The target is a DDE transposase family protein from Cyanophyceae, possibly a single domain of it.

Target sequence: MTDTQTWYIVKRSAGNCEIIPSKQLEDDNSEIIEQWGPFPNQGEAMGCAPQEAIARRVGLIRAGKCQPQ

Starting minibinder sequence: SKYFLVIPKNEDDGFEVGFFEFEDEKEVKKLIKKLKKNGKLKETLELNKEVLEEYKEIVPEDEVKIHKKMIKMMEEALN

Structure prediction before any mutation:
């Protein structure tokens, strides 16, 4: 299957935010109180490159929506 | 490969940053000039350094080198 990989930012009940692949979100969404996405994968040649999701997570921390962790 | 910058912004999308991709280094230079003229270049540089520190442990070195190049372009424009 040649699905394009995408990423989500998920806020856990403890207030921390994690970046996970979209497929992981489908399999395990317990303890998720908020989510943002999907975000593209930027590493077209090399696989995992969630640079947009990482940048957006920095923004969410600055906005007080995520704890830094 | 594409170039990108992370830009501080105050918009109602809730993120407080924008993520912009470019195919052409000339477009990146144009944005850097605009940021300098508006007095936003130093803030933007520091934001991109913060973002780089977050992802350099996660992504391949080739991707890190692209972002370091963008940071260097901003540093040179401040001088």
């Amino acid at each position: 299957m040649t699905d394009t990989q995408t990423w989500y930012i998920v806020k856990r009940s403890a207030g921390n935010c994690e970046i996970i692949p979209s497929k992981q979100l489908e399999d395990d969404n317990s303890e998720i109180i908020e989510q943002w996405g999907p975000f593209p994968n930027q590493g077209e040649a090399m696989g995992c490159a969630p640079q947009e999701a990482i940048a957006r997570r920095v923004g969410l921390i600055r906005a007080g929506k995520c704890q830094p962790q | 490969s594409k170039y990108f910058l992370v830009i501080p912004k105050n918009e109602d999308d809730g993120f407080e940053v924008g993520f912009f991709e470019f195919e052409d280094e000339k477009e990146v230079k144009k944005l850097i000039k605009k940021l300098k003229k508006n007095g936003k270049l130093k803030e933007t540089l520091e934001l991109n350094k913060e973002v780089l520190e977050e992802y350099k442990e996660i992504v391949p070195e080739d991707e890190v080198k692209i972002h370091k190049k963008m940071i260097k372009m901003m540093e040179e424009a401040l001088n």

All structures and binding outcomes here are computational predictions, and none has been measured.

What happens when the binder takes V to Y at position 51? The variant is predicted to impair binding severely. In the starting design, this helix residue rests against target A55 and V58. With tyrosine, no reliable complex is modelled, which suggests that the ring is too large for the space.

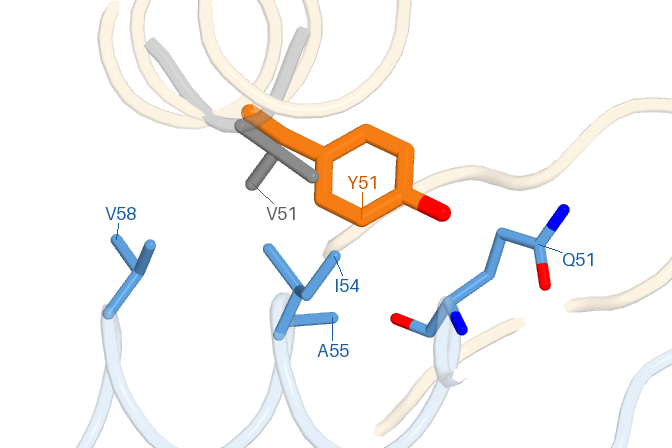
V to Y at binder position 51 near target Q51, I54, A55 and V58, with the old side chain gray, the new one orange and the target blue. These views use one predicted model apiece and draw its polar contacts as dashes; only those that persist from model to model count as bonds in the text.

How does E to L at position 50, in the same binder helix, compare? Predicted binding is essentially unchanged, so the starting design remains the running best. Leucine keeps the contact with target V58 but loses the salt bridge to target R62. Binder E43 pairs with that arginine instead, which may compensate.

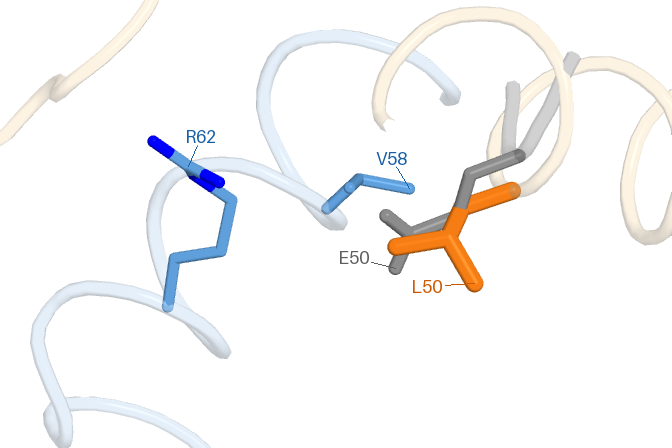
E to L at binder position 50, with target V58 and R62.

What if the binder combines F to K at position 19, Y to N at position 55 and P to I at position 60? This variant scores far below the running best and has no dependable placement. Binder F19 originally lies against target Q42, Q51, E52 and A55, and binder Y55 against target Q51 and I54, while the loop proline only grazes target C48. Losing both rings is a plausible cause, though no mutation is isolated.

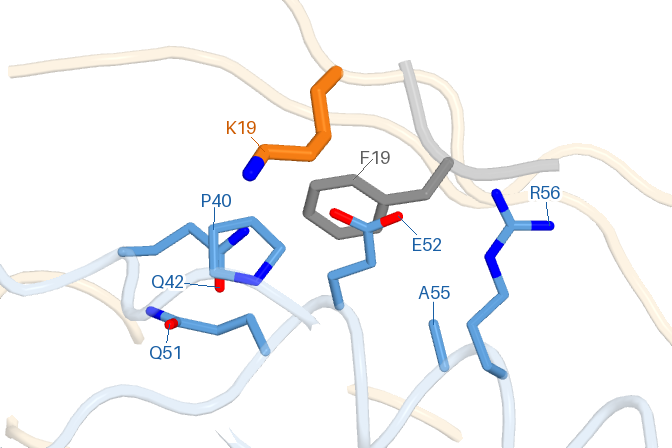
F to K at binder position 19, laid onto the earlier pose, with target Q42, Q51, E52 and A55.

What comes of V to I at position 17, E to L at position 57 and I to V at position 58? Together they are expected to enhance affinity, and this becomes the running best. On its strand, binder I17 keeps the backbone hydrogen bond to target R56 and the contacts with R56 and G59, and adds target A55. Binder position 57 makes no lasting contact either way, and binder V58 loosens against target I54. The extra carbon at position 17 may fill space, but the credit belongs to the set.

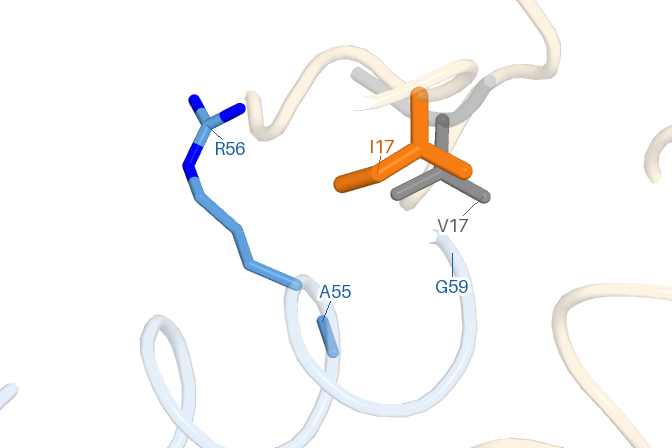
V to I at binder position 17, with target A55, R56 and G59.

How does the binder fare with F to A at position 19, Y to W at position 55 and E to N at position 63? Predicted affinity falls sharply. Binder W55 still meets target Q51 and adds I54, but A19 loses the phenylalanine's contacts and N63 loses a marginal touch on target A49 and Q51. The binder shifts, parting its F15 from target W36 and F39 and breaking the backbone hydrogen bond from its G14 to target K65. The missing ring at position 19 is a likely contributor.

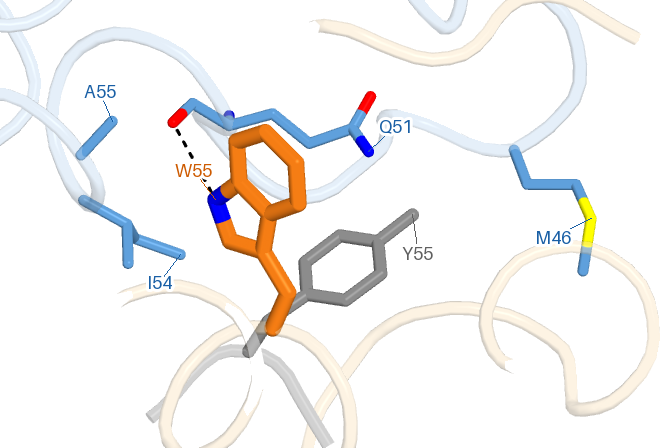
Y to W at binder position 55, with target Q51, I54 and A55.

What about K to I at position 9 with E to A at position 46? The pair is expected to hurt binding greatly. Binder loop position 9 has no persistent target contact, and helix position 46 only brushes target R62, before and after. Despite some gains elsewhere, binder G14 loses target K65 and binder F15 loses target W36 and F39, suggesting an indirect effect on their loop.

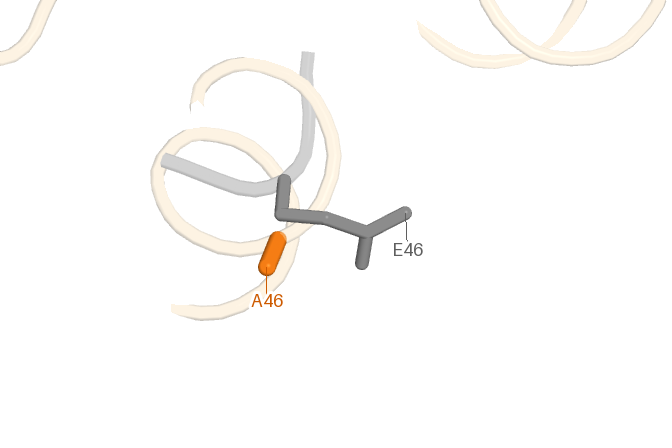
E to A at binder position 46, with no target residue close enough to draw.

Does I to M at position 66, in the binder's third helix, make a difference? It is predicted to impair binding. Neither side chain engages the target, yet the same G14 and F15 contacts disappear. A change in the binder's internal packing might be responsible.

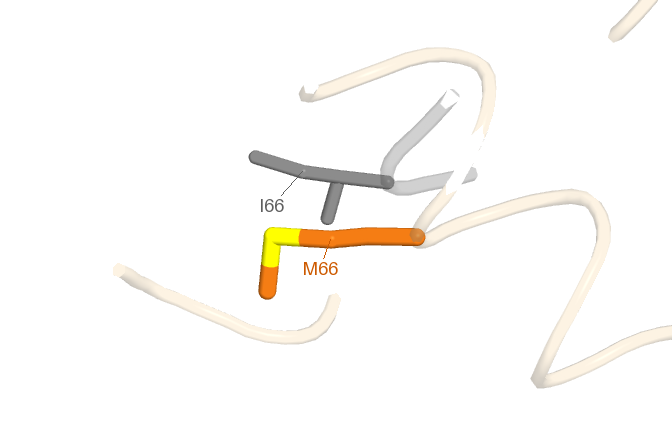
I to M at binder position 66, with no target residue close enough to draw.

Where do G to E at position 18 and T to S at position 44 leave the binder? It scores about level with the running best, which stays. Neither position holds a target contact before or after. Binder E54 gains target V58, while binder V6, I17 and F19 lose target A55, G59 and Q42, respectively, with little net effect.

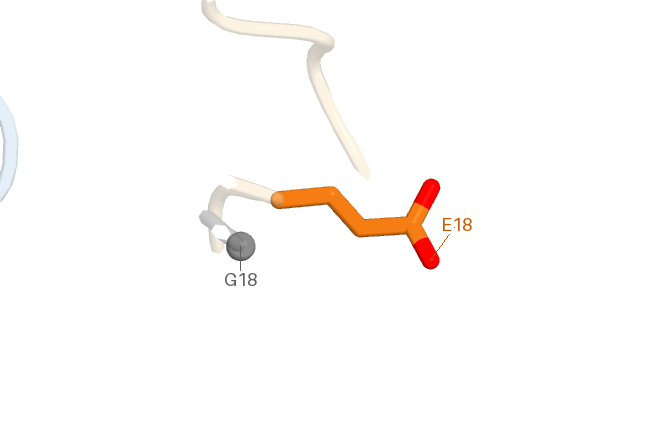
G to E at binder position 18, with no target residue close enough to draw.

What does K to I at position 9 do alone? It is expected to reduce affinity, though less than when paired with the mutation at position 46. The residue still makes no lasting target contact. Binder E16 gains a salt bridge to target R56, but the G14 and F15 contacts are lost again, so the lysine may help the loop keep its shape.

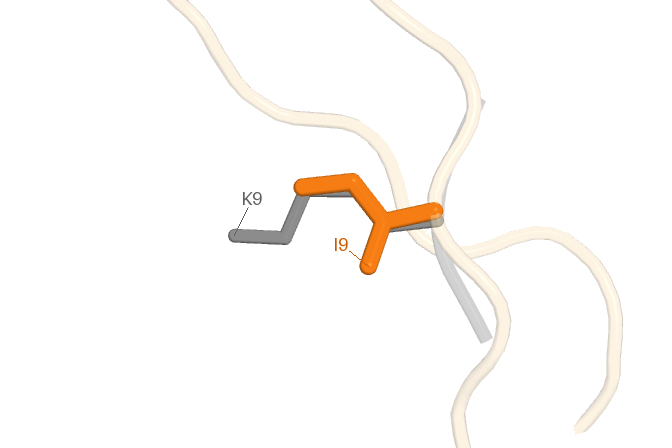
K to I at binder position 9, with no target residue close enough to draw.

How does F to L at position 22, on the binder's second strand, turn out? It is predicted to improve binding and is carried forward in the running best. Neither residue engages the target, and the contacts do not explain the gain.

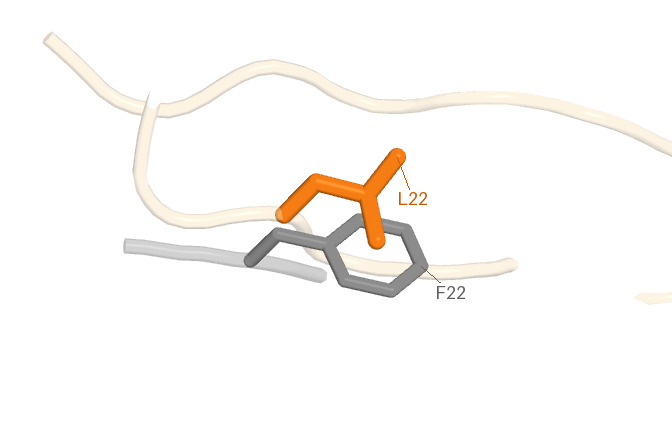
F to L at binder position 22, with no target residue close enough to draw.

What follows from F to H at position 4 with E to A at position 46? This variant scores above the running best and replaces it. On the binder's first strand, H4 keeps the contact with target Q42 but gives up Q51. Binder A46 stays marginal to target R62, and binder E54 loses its salt bridge to target R57. A more polar ring may suit the neighboring glutamine, but the contacts offer no clear explanation, and either mutation could be responsible.

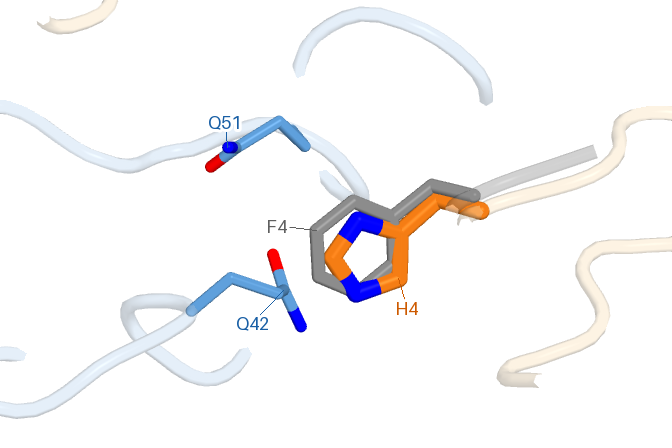
F to H at binder position 4, with target Q42 and Q51.

What is the effect of F to R at position 15, E to L at position 16 and F to E at position 19? They are expected to reduce affinity drastically, and no credible complex emerges. Binder F15 previously nestles among target W36, F39, R56 and L60, with binder E16 against target A63. Two interface rings become charged side chains, probably unfavorably, since arginine would sit near target R56 and glutamate near target E52.

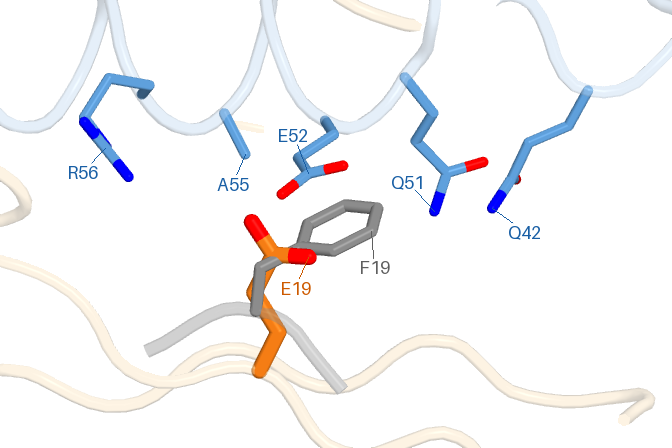
F to E at binder position 19, with target Q42, Q51, E52, A55 and R56.

And if F to R at position 15 comes with E to Y at position 16 and P to E at position 60? The variant scores below the running best. Binder R15 makes a backbone hydrogen bond with target R56 but loses the ring's packing. Binder Y16 spreads across target G59, L60, A63 and K65, while binder E60 trades the proline's contact with target A49 for a faint one with A45. Binder V58 also leaves target P50. The tyrosine's broader contact apparently cannot offset these losses.

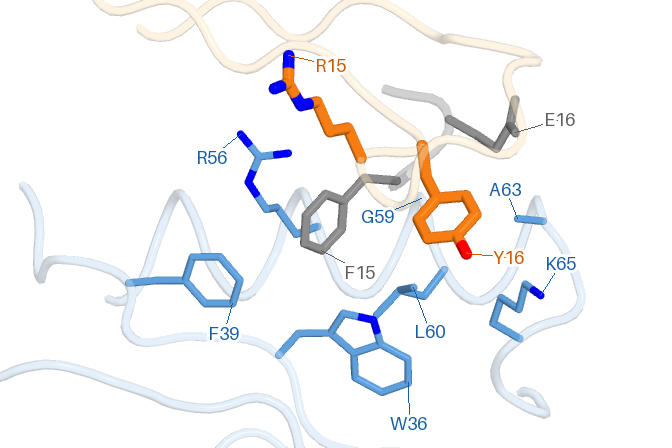
E to Y at binder position 16 and F to R at position 15, with target W36, F39, R56, L60, A63 and K65.

How does the binder respond to Y to I at position 55 alone? The mutation is predicted to impair binding greatly. Isoleucine still meets target I54 but loses the contact with target Q51 and the hydrogen bond to its backbone. Binder V58, V59 and P60 lose target P50, Q51 and A49, respectively. New bonds from binder H4 to target Q51 and binder E54 to target R57 do not compensate, suggesting that tyrosine's reach and hydroxyl help anchor this region.

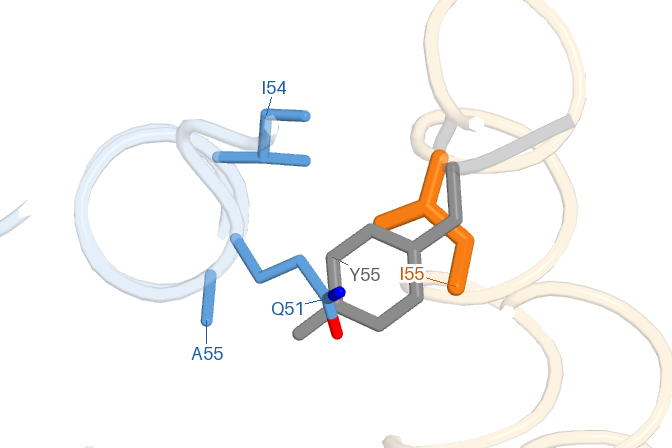
Y to I at binder position 55, with target Q51, I54 and A55.

What if F to I at position 15 accompanies Y to I at position 55? The pair is expected to hurt binding. Binder I15 keeps target W36, F39 and R56 but misses L60, and binder I55 again holds only target I54. The drop is smaller than with the position 55 mutation alone, for reasons the contacts leave unclear.

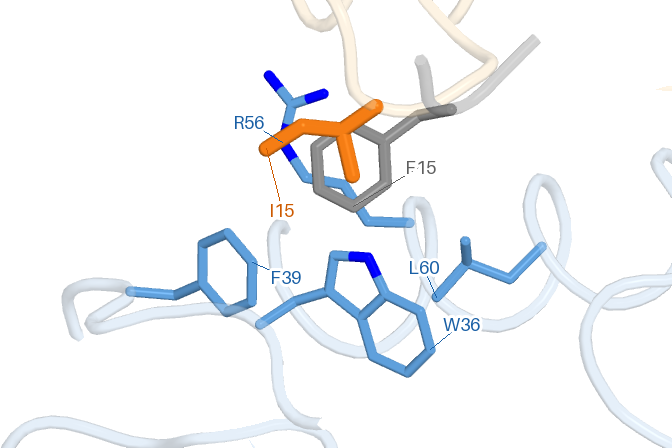
F to I at binder position 15, with target W36, F39, R56 and L60.

What results from F to N at position 19, Y to S at position 55 and P to I at position 60? The variant scores far below the running best, with no trustworthy binding arrangement. Small polar side chains probably cannot replace the binder's rings against target Q51, I54 and A55, though replacing the proline beside target A49 may also contribute.

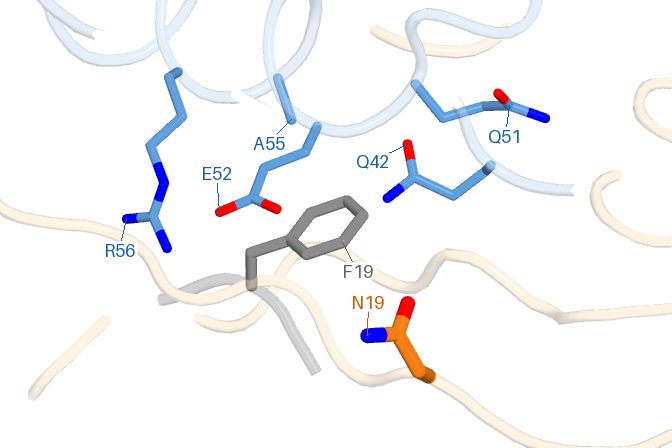
F to N at binder position 19, laid onto the earlier pose, with target Q42, Q51, E52 and A55.

The overall best design carries H4, I17, L22, A46, L57 and V58. It is predicted to bind far better than the starting design, with a confidently modelled interface.

Final sequence: SKYHLVIPKNEDDGFEIGFFELEDEKEVKKLIKKLKKNGKLKETLALNKEVLEEYKLVVPEDEVKIHKKMIKMMEEALN

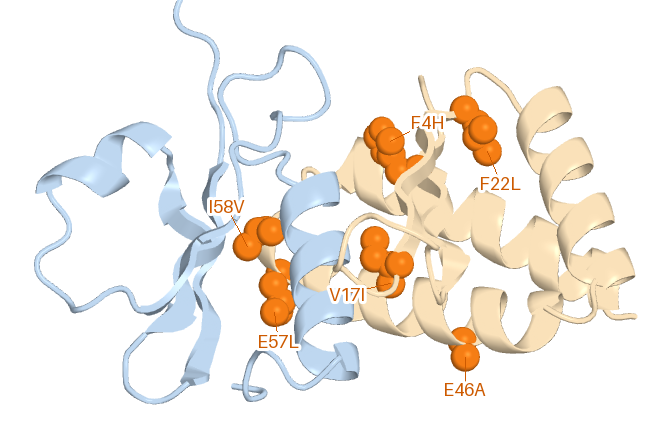
The final complex, with the target pale blue, the binder pale orange and the side chains that differ from the start as orange spheres.

The predictions favor a binder that covers the target helix from Q51 to A63 with closely fitting, largely hydrophobic side chains. They favor tyrosine at binder position 55, bonding to the backbone of target Q51, and a compact valine at position 51 against target A55 and V58. The best design also has phenylalanine at binder position 19 across target Q42, Q51, E52 and A55, phenylalanine at position 15 against target W36, F39 and L60, and isoleucine at position 17 beside target R56. These three positions change only alongside others, so their individual importance is less certain. The salt bridge from binder E50 appears replaceable.

The predictions disfavor a bulky ring at binder position 51, isoleucine at position 55, and combinations that put small, polar or charged residues at position 19 or arginine at position 15. They also favor keeping binder K9 and I66, which lie outside the interface but appear to help hold the binder's loop against target W36, F39 and K65.